# Fitting a minibinder to a Triticeae A/B barrel protein

How can a small helical protein grip a surface that mixes oily side chains, charged groups and exposed backbone? Covering nonpolar atoms is favorable, but a polar group taken out of water generally needs a new partner. This is the problem posed by a site spanning helices and strands of the stress-response A/B barrel domain-containing protein from Triticeae.

Target sequence: MAEFKHLCMAKFKEGVVVEDIIQELTKLAAELDTVKYFGWGKDVLNQEALTQGFTHVFVMTFASAEDLAACMGHEKHTAFAATFMAALDKVVVMDFPLVFVKPAPPLA

Starting binder, 90 residues: SRRLSERVAREVERLAEEAIRDPSKADEHLEYMKRVARDPRKGRATRNAYRVAVRYLEAVRDPKGRISASIADPVLFFLRYDVRLQLAVS

Folding the sequences together gives this model.
């Protein structure tokens, strides 16, 4: 029923090849059965006062908070974490059950 | 159990901070945390919290057991996040 979201906003250190990090995270998400969906985006606004310096958003979807915790505690995730943590200037994480209030239109 | 979870989280965080700050205590703290992570008398959430903390610290320690100052804050951030997540969902 509910989707449980893990949202990470990141600003990366200068010199980081962010594309490599995204590639590795994409591989990790594909290997972990608890991850229902993974998506990411790069900010196009380019207005630091509005973005507070964050440049990228990463979103993982789980069936439950328990699946999120299993993912975060998985040995493959914690092994990736060193690379990700080393690349960050700053980060915000939010975990939440997504509330859908405008349903998708029915398929025609 | 929120009070127990907060005490567990604070203990794990303290041990991790001390291990980063003082390499001479790091092996002792990690061995203690591994023992708690394997202790069947502890609840699953507590064992998981200690287990993920050990994994974060070991993933970023050099062969001499040190953690670079440049990575210490991000390590503690993700360690605190994941420890508290494990405690919250059990």
């Amino acid at each position: 029923m509910a989707e449980f979201k893990h949202l990470c906003m990141a600003k990366f250190k200068e010199g980081v090849v962010v594309e490599d990090i995204i590639q590795e995270l994409t591989k990790l998400a594909a290997e972990l059965d608890t991850v229902k969906y993974f998506g990411w985006g790069k900010d196009v606004l380019n207005q630091e006062a509005l973005t507070q310096g964050f440049t990228h958003v990463f979103v993982m979807t789980f069936a439950s908070a328990e699946d999120l915790a299993a993912c975060m505690g998985h040995e493959k995730h914690t092994a990736f974490a060193a690379t990700f943590m080393a690349a960050l200037d700053k980060v915000v994480v939010m975990d939440f059950p997504l509330v859908f209030v405008k349903p998708a239109p029915p398929l025609a | 159990s929120r009070r127990l979870s907060e005490r567990v989280a604070r203990e794990v965080e303290r041990l991790a901070e001390e291990a980063i700050r003082d390499p001479s205590k790091a092996d002792e703290h990690l061995e203690y945390m591994k023992r708690v992570a394997r202790d069947p008398r502890k609840g699953r959430a507590t064992r998981n919290a200690y287990r993920v903390a050990v994994r974060y610290l070991e993933a970023v320690r050099d062969p001499k057991g040190r953690i670079s100052a440049s990575i210490a804050d991000p390590v503690l951030f993700f360690l605190r996040y994941d420890v508290r997540l494990q405690l919250a969902v059990s």

Every structure here is predicted, and every outcome is inferred from those models without measurement. Substitutions are always in the binder, and each mutant is compared with the reference, the best design up to that point.

## Helix 4 and the loop before it

What comes of changing isoleucine 71 to valine and valine 89 to glutamate? The mutant ranks far worse. In the loop, Val71 still meets the target's Ala86. On helix 4, Glu89 keeps contact with target Ala65 and Ala69 but brings a negative charge near target Glu66, so repulsion may contribute.

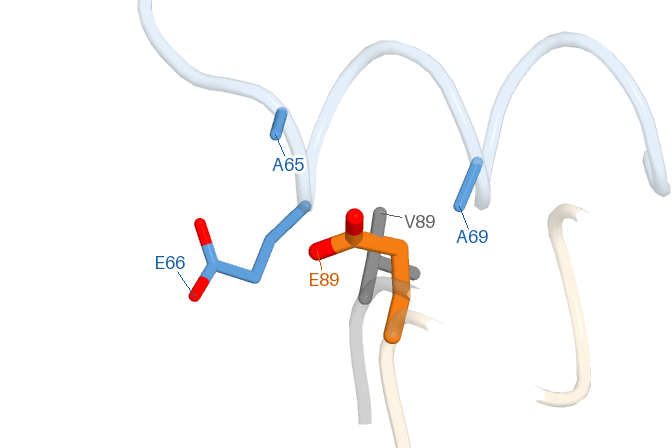
Valine 89 to glutamate beside target Ala65, Glu66 and Ala69, with the old side chain gray, the new one orange and target residues blue. These views use one predicted model apiece and draw its polar contacts as dashes; some don't hold up in repeat predictions, and the text doesn't count them.

How does helix 4 respond to phenylalanine 77 to tyrosine and phenylalanine 78 to leucine? Binding is predicted to be far weaker. Tyr77 trades packing against target Val93 for a hydrogen bond to its backbone. Leu78 reaches target Ala81 and Met85 but gives up Phe84, Leu88 and Val91, while the binder's Tyr56 and Val75 leave that methionine. Poorer coverage of this hydrophobic patch is a plausible cause.

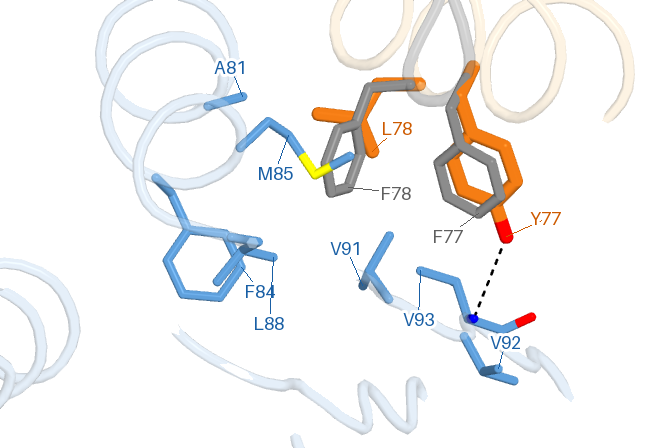
Phenylalanine 77 to tyrosine and phenylalanine 78 to leucine, with target Phe84, Met85, Leu88, Val91 and Val93.

What about threonine 46 to isoleucine with tyrosine 81 to glutamine? This is a far poorer predicted binder, with no reliable placement on the target. Thr46, on helix 3, has no lasting contact to lose. Tyr81, on helix 4, hydrogen-bonds to target His6 and Asp95 and rests against Met72 and Val93, making its removal the likelier cause.

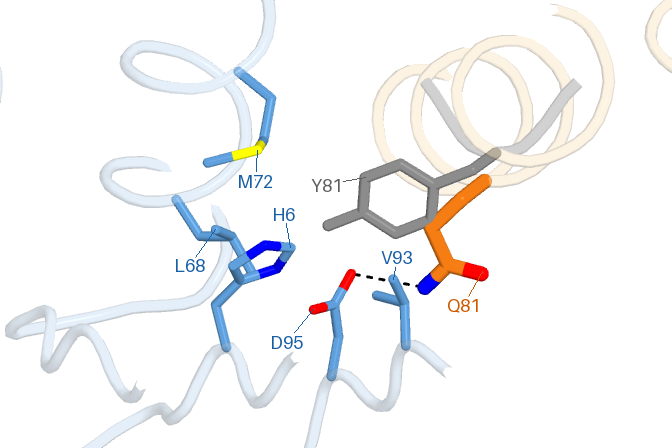
Tyrosine 81 to glutamine among target His6, Met72, Val93 and Asp95.

What follows from aspartate 82 to proline and leucine 85 to aspartate? The rank is about the same, so the reference stays. The binder shifts: Pro82 meets target Gly73 and Thr78 instead of Met72, and Asp85 abandons leucine's contacts with target Leu68, Ala69 and Met72. The binder's Arg55 also disengages. New contacts may compensate, as Tyr56 reaches target Ala82, and Ser70 meets target Lys90 and hydrogen-bonds to the Asp89 backbone.

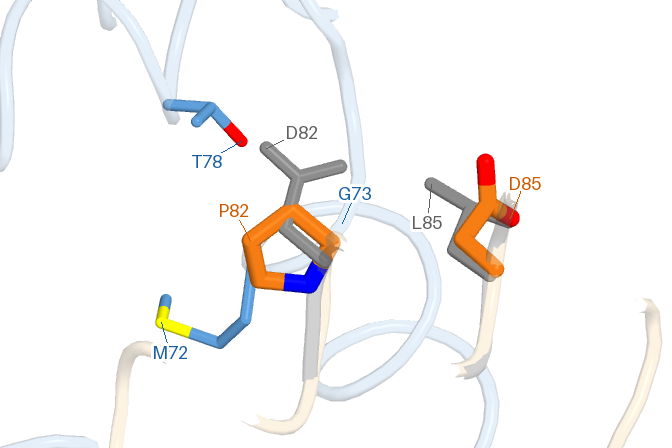
Aspartate 82 to proline and leucine 85 to aspartate near target Met72, Gly73 and Thr78, with the old binder laid onto the new pose.

How do serine 70 to tyrosine, phenylalanine 78 to leucine and tyrosine 81 to asparagine fare together? They rank far worse, and the binding position becomes uncertain. In the reference, loop residue Ser70 only grazes target Lys13, whereas the two rings cover nonpolar surface that includes target Met72, Phe84, Met85 and Val93. Losing both rings probably removes much of the grip.

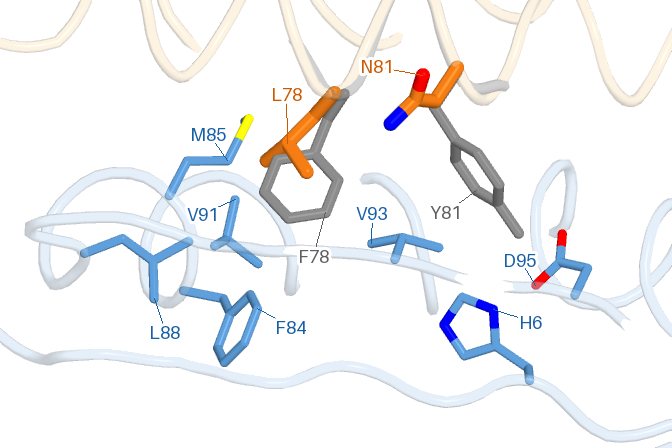
Tyrosine 81 to asparagine and phenylalanine 78 to leucine, overlaid on the earlier pose near target His6, Phe84, Met85 and Asp95.

What results from isoleucine 71 to leucine, leucine 85 to tyrosine and glutamine 86 to tryptophan? The combination is expected to hurt greatly, and it yields no dependable pose. In the reference, Ile71 touches target Ala86, while Leu85 and Gln86 lie against target Ala69, the glutamine bonding to its backbone. Bulky rings might crowd these closely paired helices.

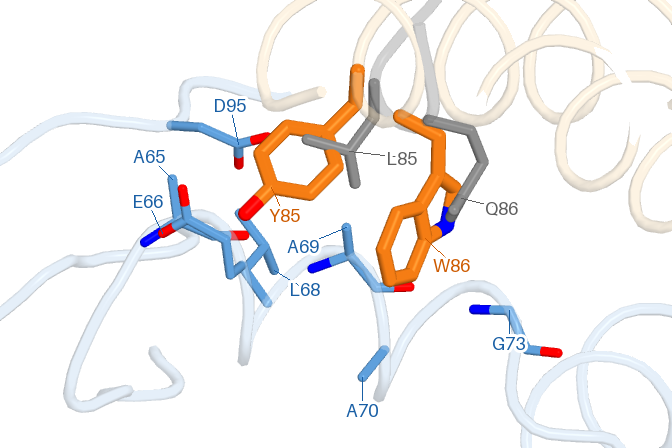
Leucine 85 to tyrosine and glutamine 86 to tryptophan, overlaid on the earlier pose near target Leu68, Ala69 and Gly73.

## Where helices 3 and 4 share the surface

What is the effect of tyrosine 56 to histidine, isoleucine 71 to tyrosine and aspartate 82 to glutamate? The mutant ranks worse. On helix 3, His56 keeps target Thr78 but loses Ala81 and Met85. Tyr71 retains target Ala86, and Glu82 adds a hydrogen bond to the backbone of target Gly73. These contacts do not clearly explain the decline.

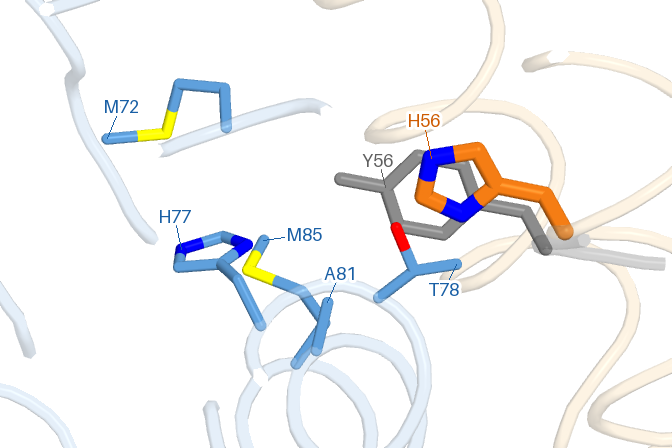
Tyrosine 56 to histidine near target Thr78, Ala81 and Met85.

What happens with tyrosine 56 to leucine and phenylalanine 77 to leucine? This is a better predicted binder and becomes the reference. Leu56 touches only target Thr78, and Leu77 moves from target Val91 and Val93 to Met85. Elsewhere, binder Val52, Pro74 and Phe78 gain target Gly73, Ala86 and His77 respectively, while binder Arg55, Val60 and Val75 lose some packing. Because His56 shed the same contacts as Leu56, any advantage there may lie in leucine's shape or nonpolar character, though neither substitution is tested alone.

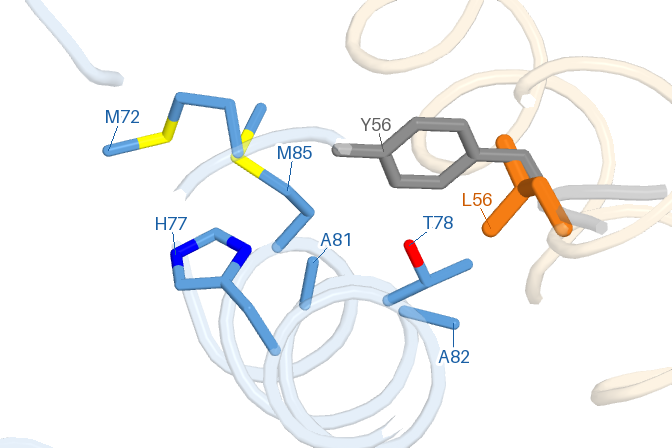
Tyrosine 56 to leucine near target His77, Thr78, Ala81 and Met85.

Where do arginine 55 to threonine, tyrosine 81 to threonine and valine 89 to histidine lead? Predicted binding is much weaker, with no trustworthy pose. Threonine is probably too short to replace either Arg55's hydrogen bond to the target's Gly73 backbone or Tyr81's bonds to target His6 and Asp95. Histidine also adds polar bulk where valine met target Ala65 and Ala69.

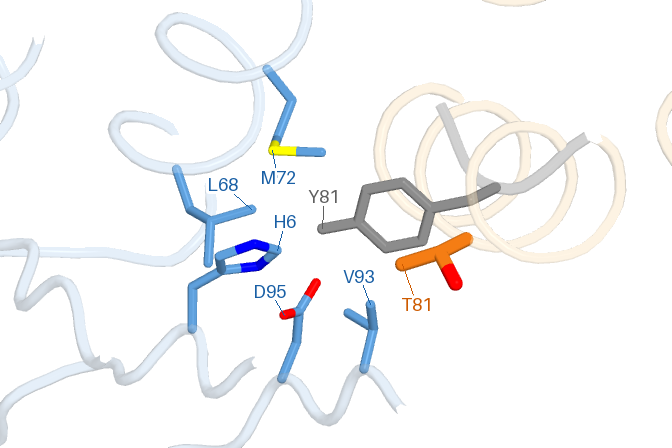
Tyrosine 81 to threonine with target His6, Met72, Val93 and Asp95.

How does the pairing of leucine 56 to valine and leucine 85 to methionine compare? It ranks worse. Val56 still contacts target Thr78. Met85 keeps target Leu68 and Ala69 but exchanges Met72 for Asp95, perhaps a less suitable neighbor for a flexible, nonpolar chain.

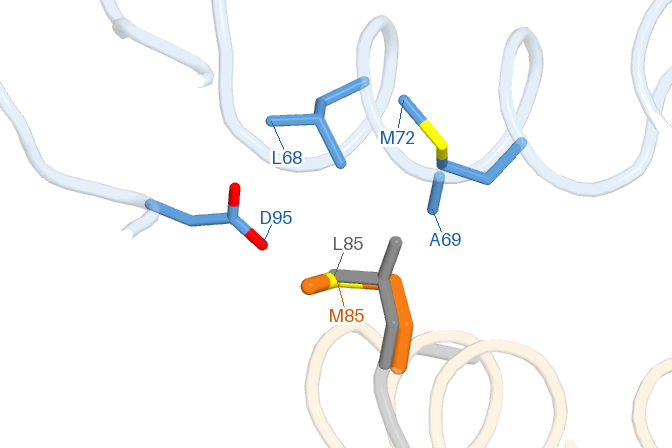
Leucine 85 to methionine beside target Leu68, Ala69, Met72 and Asp95.

What comes of proline 74 to lysine, leucine 77 to phenylalanine and aspartate 82 to alanine? The mutant is predicted to bind more tightly, and all three substitutions pass into the reference. On helix 4, Lys74 lies along target Met85 and Leu88 and hydrogen-bonds to the Asp89 backbone, an apt use of a hydrocarbon stem with a polar tip. Phe77 recovers target Val91 and Val93, while the binder's Ala82 makes no persistent contact. Its Arg55, Val60 and Val75 also regain their packing, and the credit cannot be divided among the substitutions.

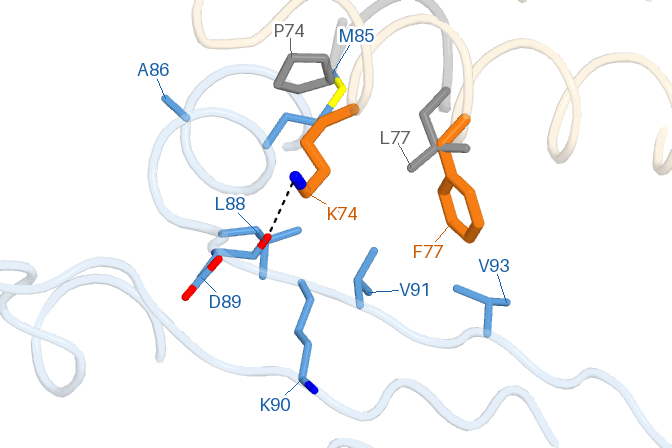
Proline 74 to lysine and leucine 77 to phenylalanine, with target Met85, Leu88, Asp89, Val91 and Val93.

What if leucine 56 to tyrosine and lysine 74 to proline accompany tyrosine 81 to glutamine? The result ranks far worse. Tyr56 adds hydrogen bonds to target His77 and the Met72 backbone, but Pro74 cannot bond to target Asp89. Gln81 keeps a hydrogen bond to target Asp95 while losing His6 and Met72, suggesting that an amide only partly replaces tyrosine.

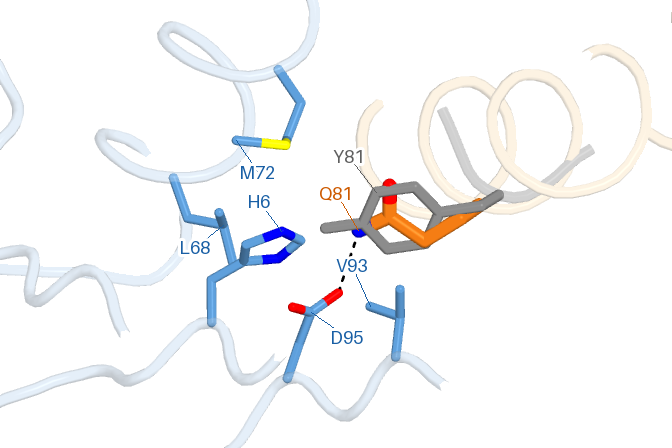
Tyrosine 81 to glutamine beside target His6, Met72, Val93 and Asp95.

How do arginine 55 to lysine, leucine 56 to aspartate and phenylalanine 77 to valine perform? They make a much poorer predicted binder. Lys55 forms a salt bridge with target Glu75, but Asp56 merely brushes target Thr78 and Ala82, and Val77 falls out of steady contact. The new charge pair apparently cannot repay the lost nonpolar packing.

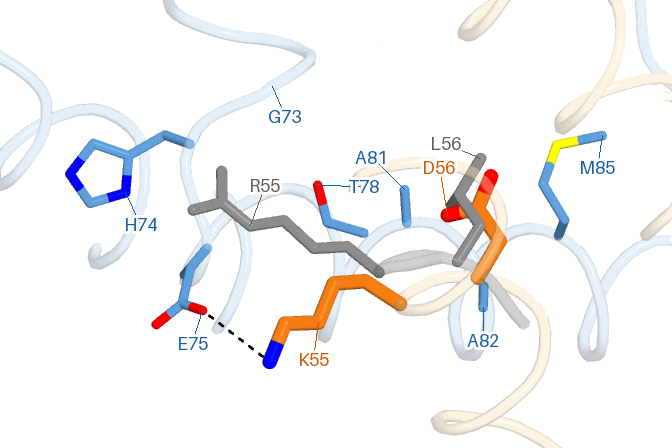
Arginine 55 to lysine and leucine 56 to aspartate near target Gly73, Glu75, Thr78 and Ala82.

What follows from arginine 55 to histidine and tyrosine 81 to methionine? The pair is expected to hurt. His55 retains only target Thr78, losing the backbone bond to Gly73. Met81 still covers target His6, Met72 and Val93 but lacks tyrosine's hydrogen bonds, which suggests that packing alone falls short at one or both positions.

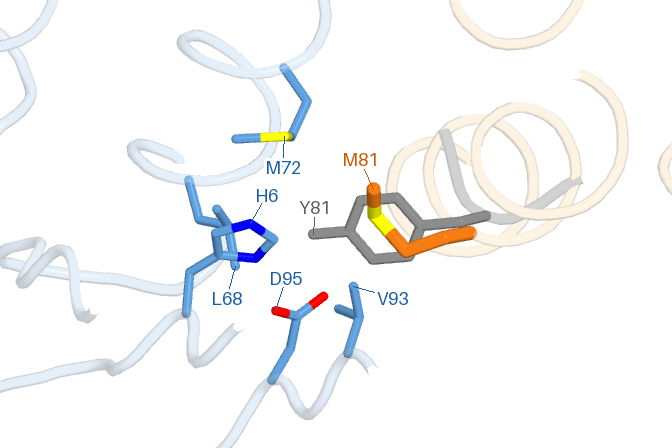
Tyrosine 81 to methionine among target His6, Met72, Val93 and Asp95.

## Helix 3 and the tip of helix 4

What happens with valine 52 to methionine, tyrosine 81 to lysine and valine 89 to arginine? The mutant ranks far worse and cannot be placed with confidence. In the reference, Val52 on helix 3 meets target Gly73, and Val89 meets target Ala65, Glu66 and Ala69. Longer chains may fit these spots poorly, and lysine is unlikely to mimic tyrosine's ring, despite the opposite charge of target Asp95.

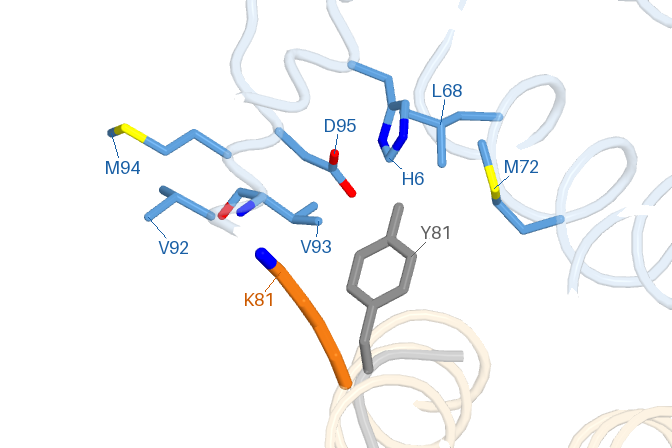
Tyrosine 81 to lysine, overlaid on the earlier pose near target His6, Met72, Val93 and Asp95.

What about arginine 55 to isoleucine, glutamine 86 to tyrosine and valine 89 to lysine? This mutant is predicted to bind far more weakly. Ile55 keeps target Glu75 and Thr78, but the hydrogen bonds to the backbone of target Gly73 and Ala69 disappear. Tyr86 and Lys89 only skim the surface, so the tip of helix 4 probably holds less well.

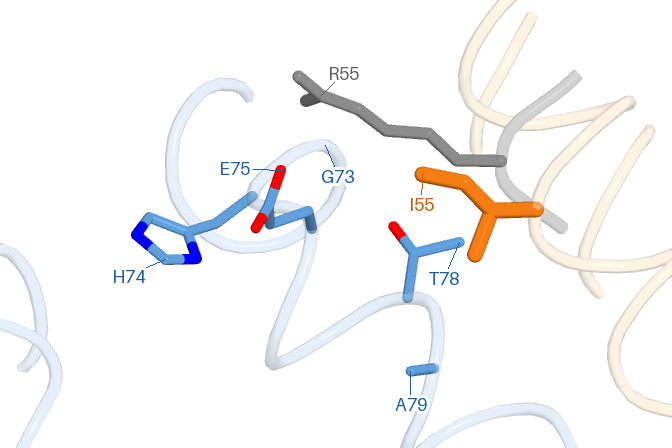
Arginine 55 to isoleucine beside target Gly73, Glu75 and Thr78.

How does helix 3 respond to glutamate 58 to asparagine and alanine 59 to proline? The rank is essentially unchanged, and neither substitution is kept. Before and after, position 58 has no regular target partner and position 59 just grazes target Thr78, Ala79 and Ala82. Their marginal role may explain the tolerance, although proline usually strains a helix.

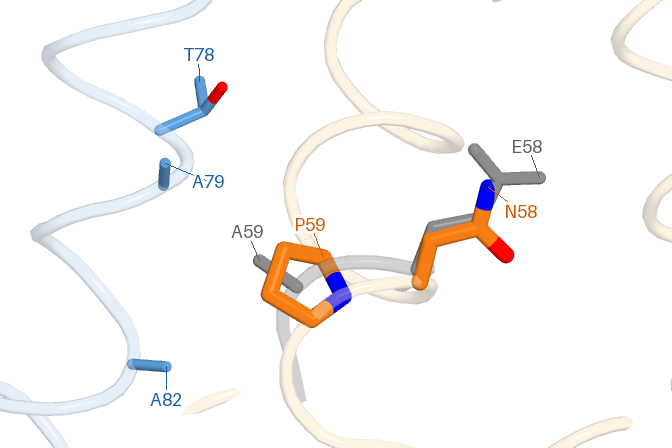
Alanine 59 to proline and glutamate 58 to asparagine near target Thr78, Ala79 and Ala82.

## The whole interface

The best design carries tyrosine 56 to leucine, proline 74 to lysine and aspartate 82 to alanine. It ranks far better than the start, and its interface is predicted with confidence.

Final sequence: SRRLSERVAREVERLAEEAIRDPSKADEHLEYMKRVARDPRKGRATRNAYRVAVRLLEAVRDPKGRISASIADKVLFFLRYAVRLQLAVS

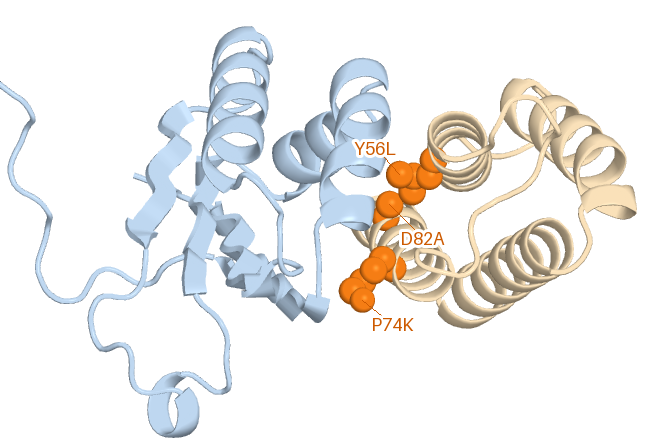
The final complex, with the target pale blue, the binder pale orange and side chains that differ from the start as orange spheres.

Because substitutions always come in groups, each positional preference is an inference. On helix 4, the predictions favor an aromatic center. Tyr81 combines ring packing with hydrogen bonds to target His6 and Asp95, and Phe78 covers target Phe84, Met85 and Leu88. Every mutant replacing either ranks worse. Phe77 suits target Val91 and Val93, although leucine also appears there in an improved design.

Around that center, the models favor Lys74, Arg55 and Gln86, whose side chains reach the target's backbone at Asp89, Gly73 and Ala69 respectively. They also favor leucine at binder positions 56 and 85, a small residue at 82 and compact, nonpolar valine at 89. The choices they argue against are charge at 89, aspartate at 56, bulky rings at 85 and 86, and above all the loss of the rings at 78 and 81.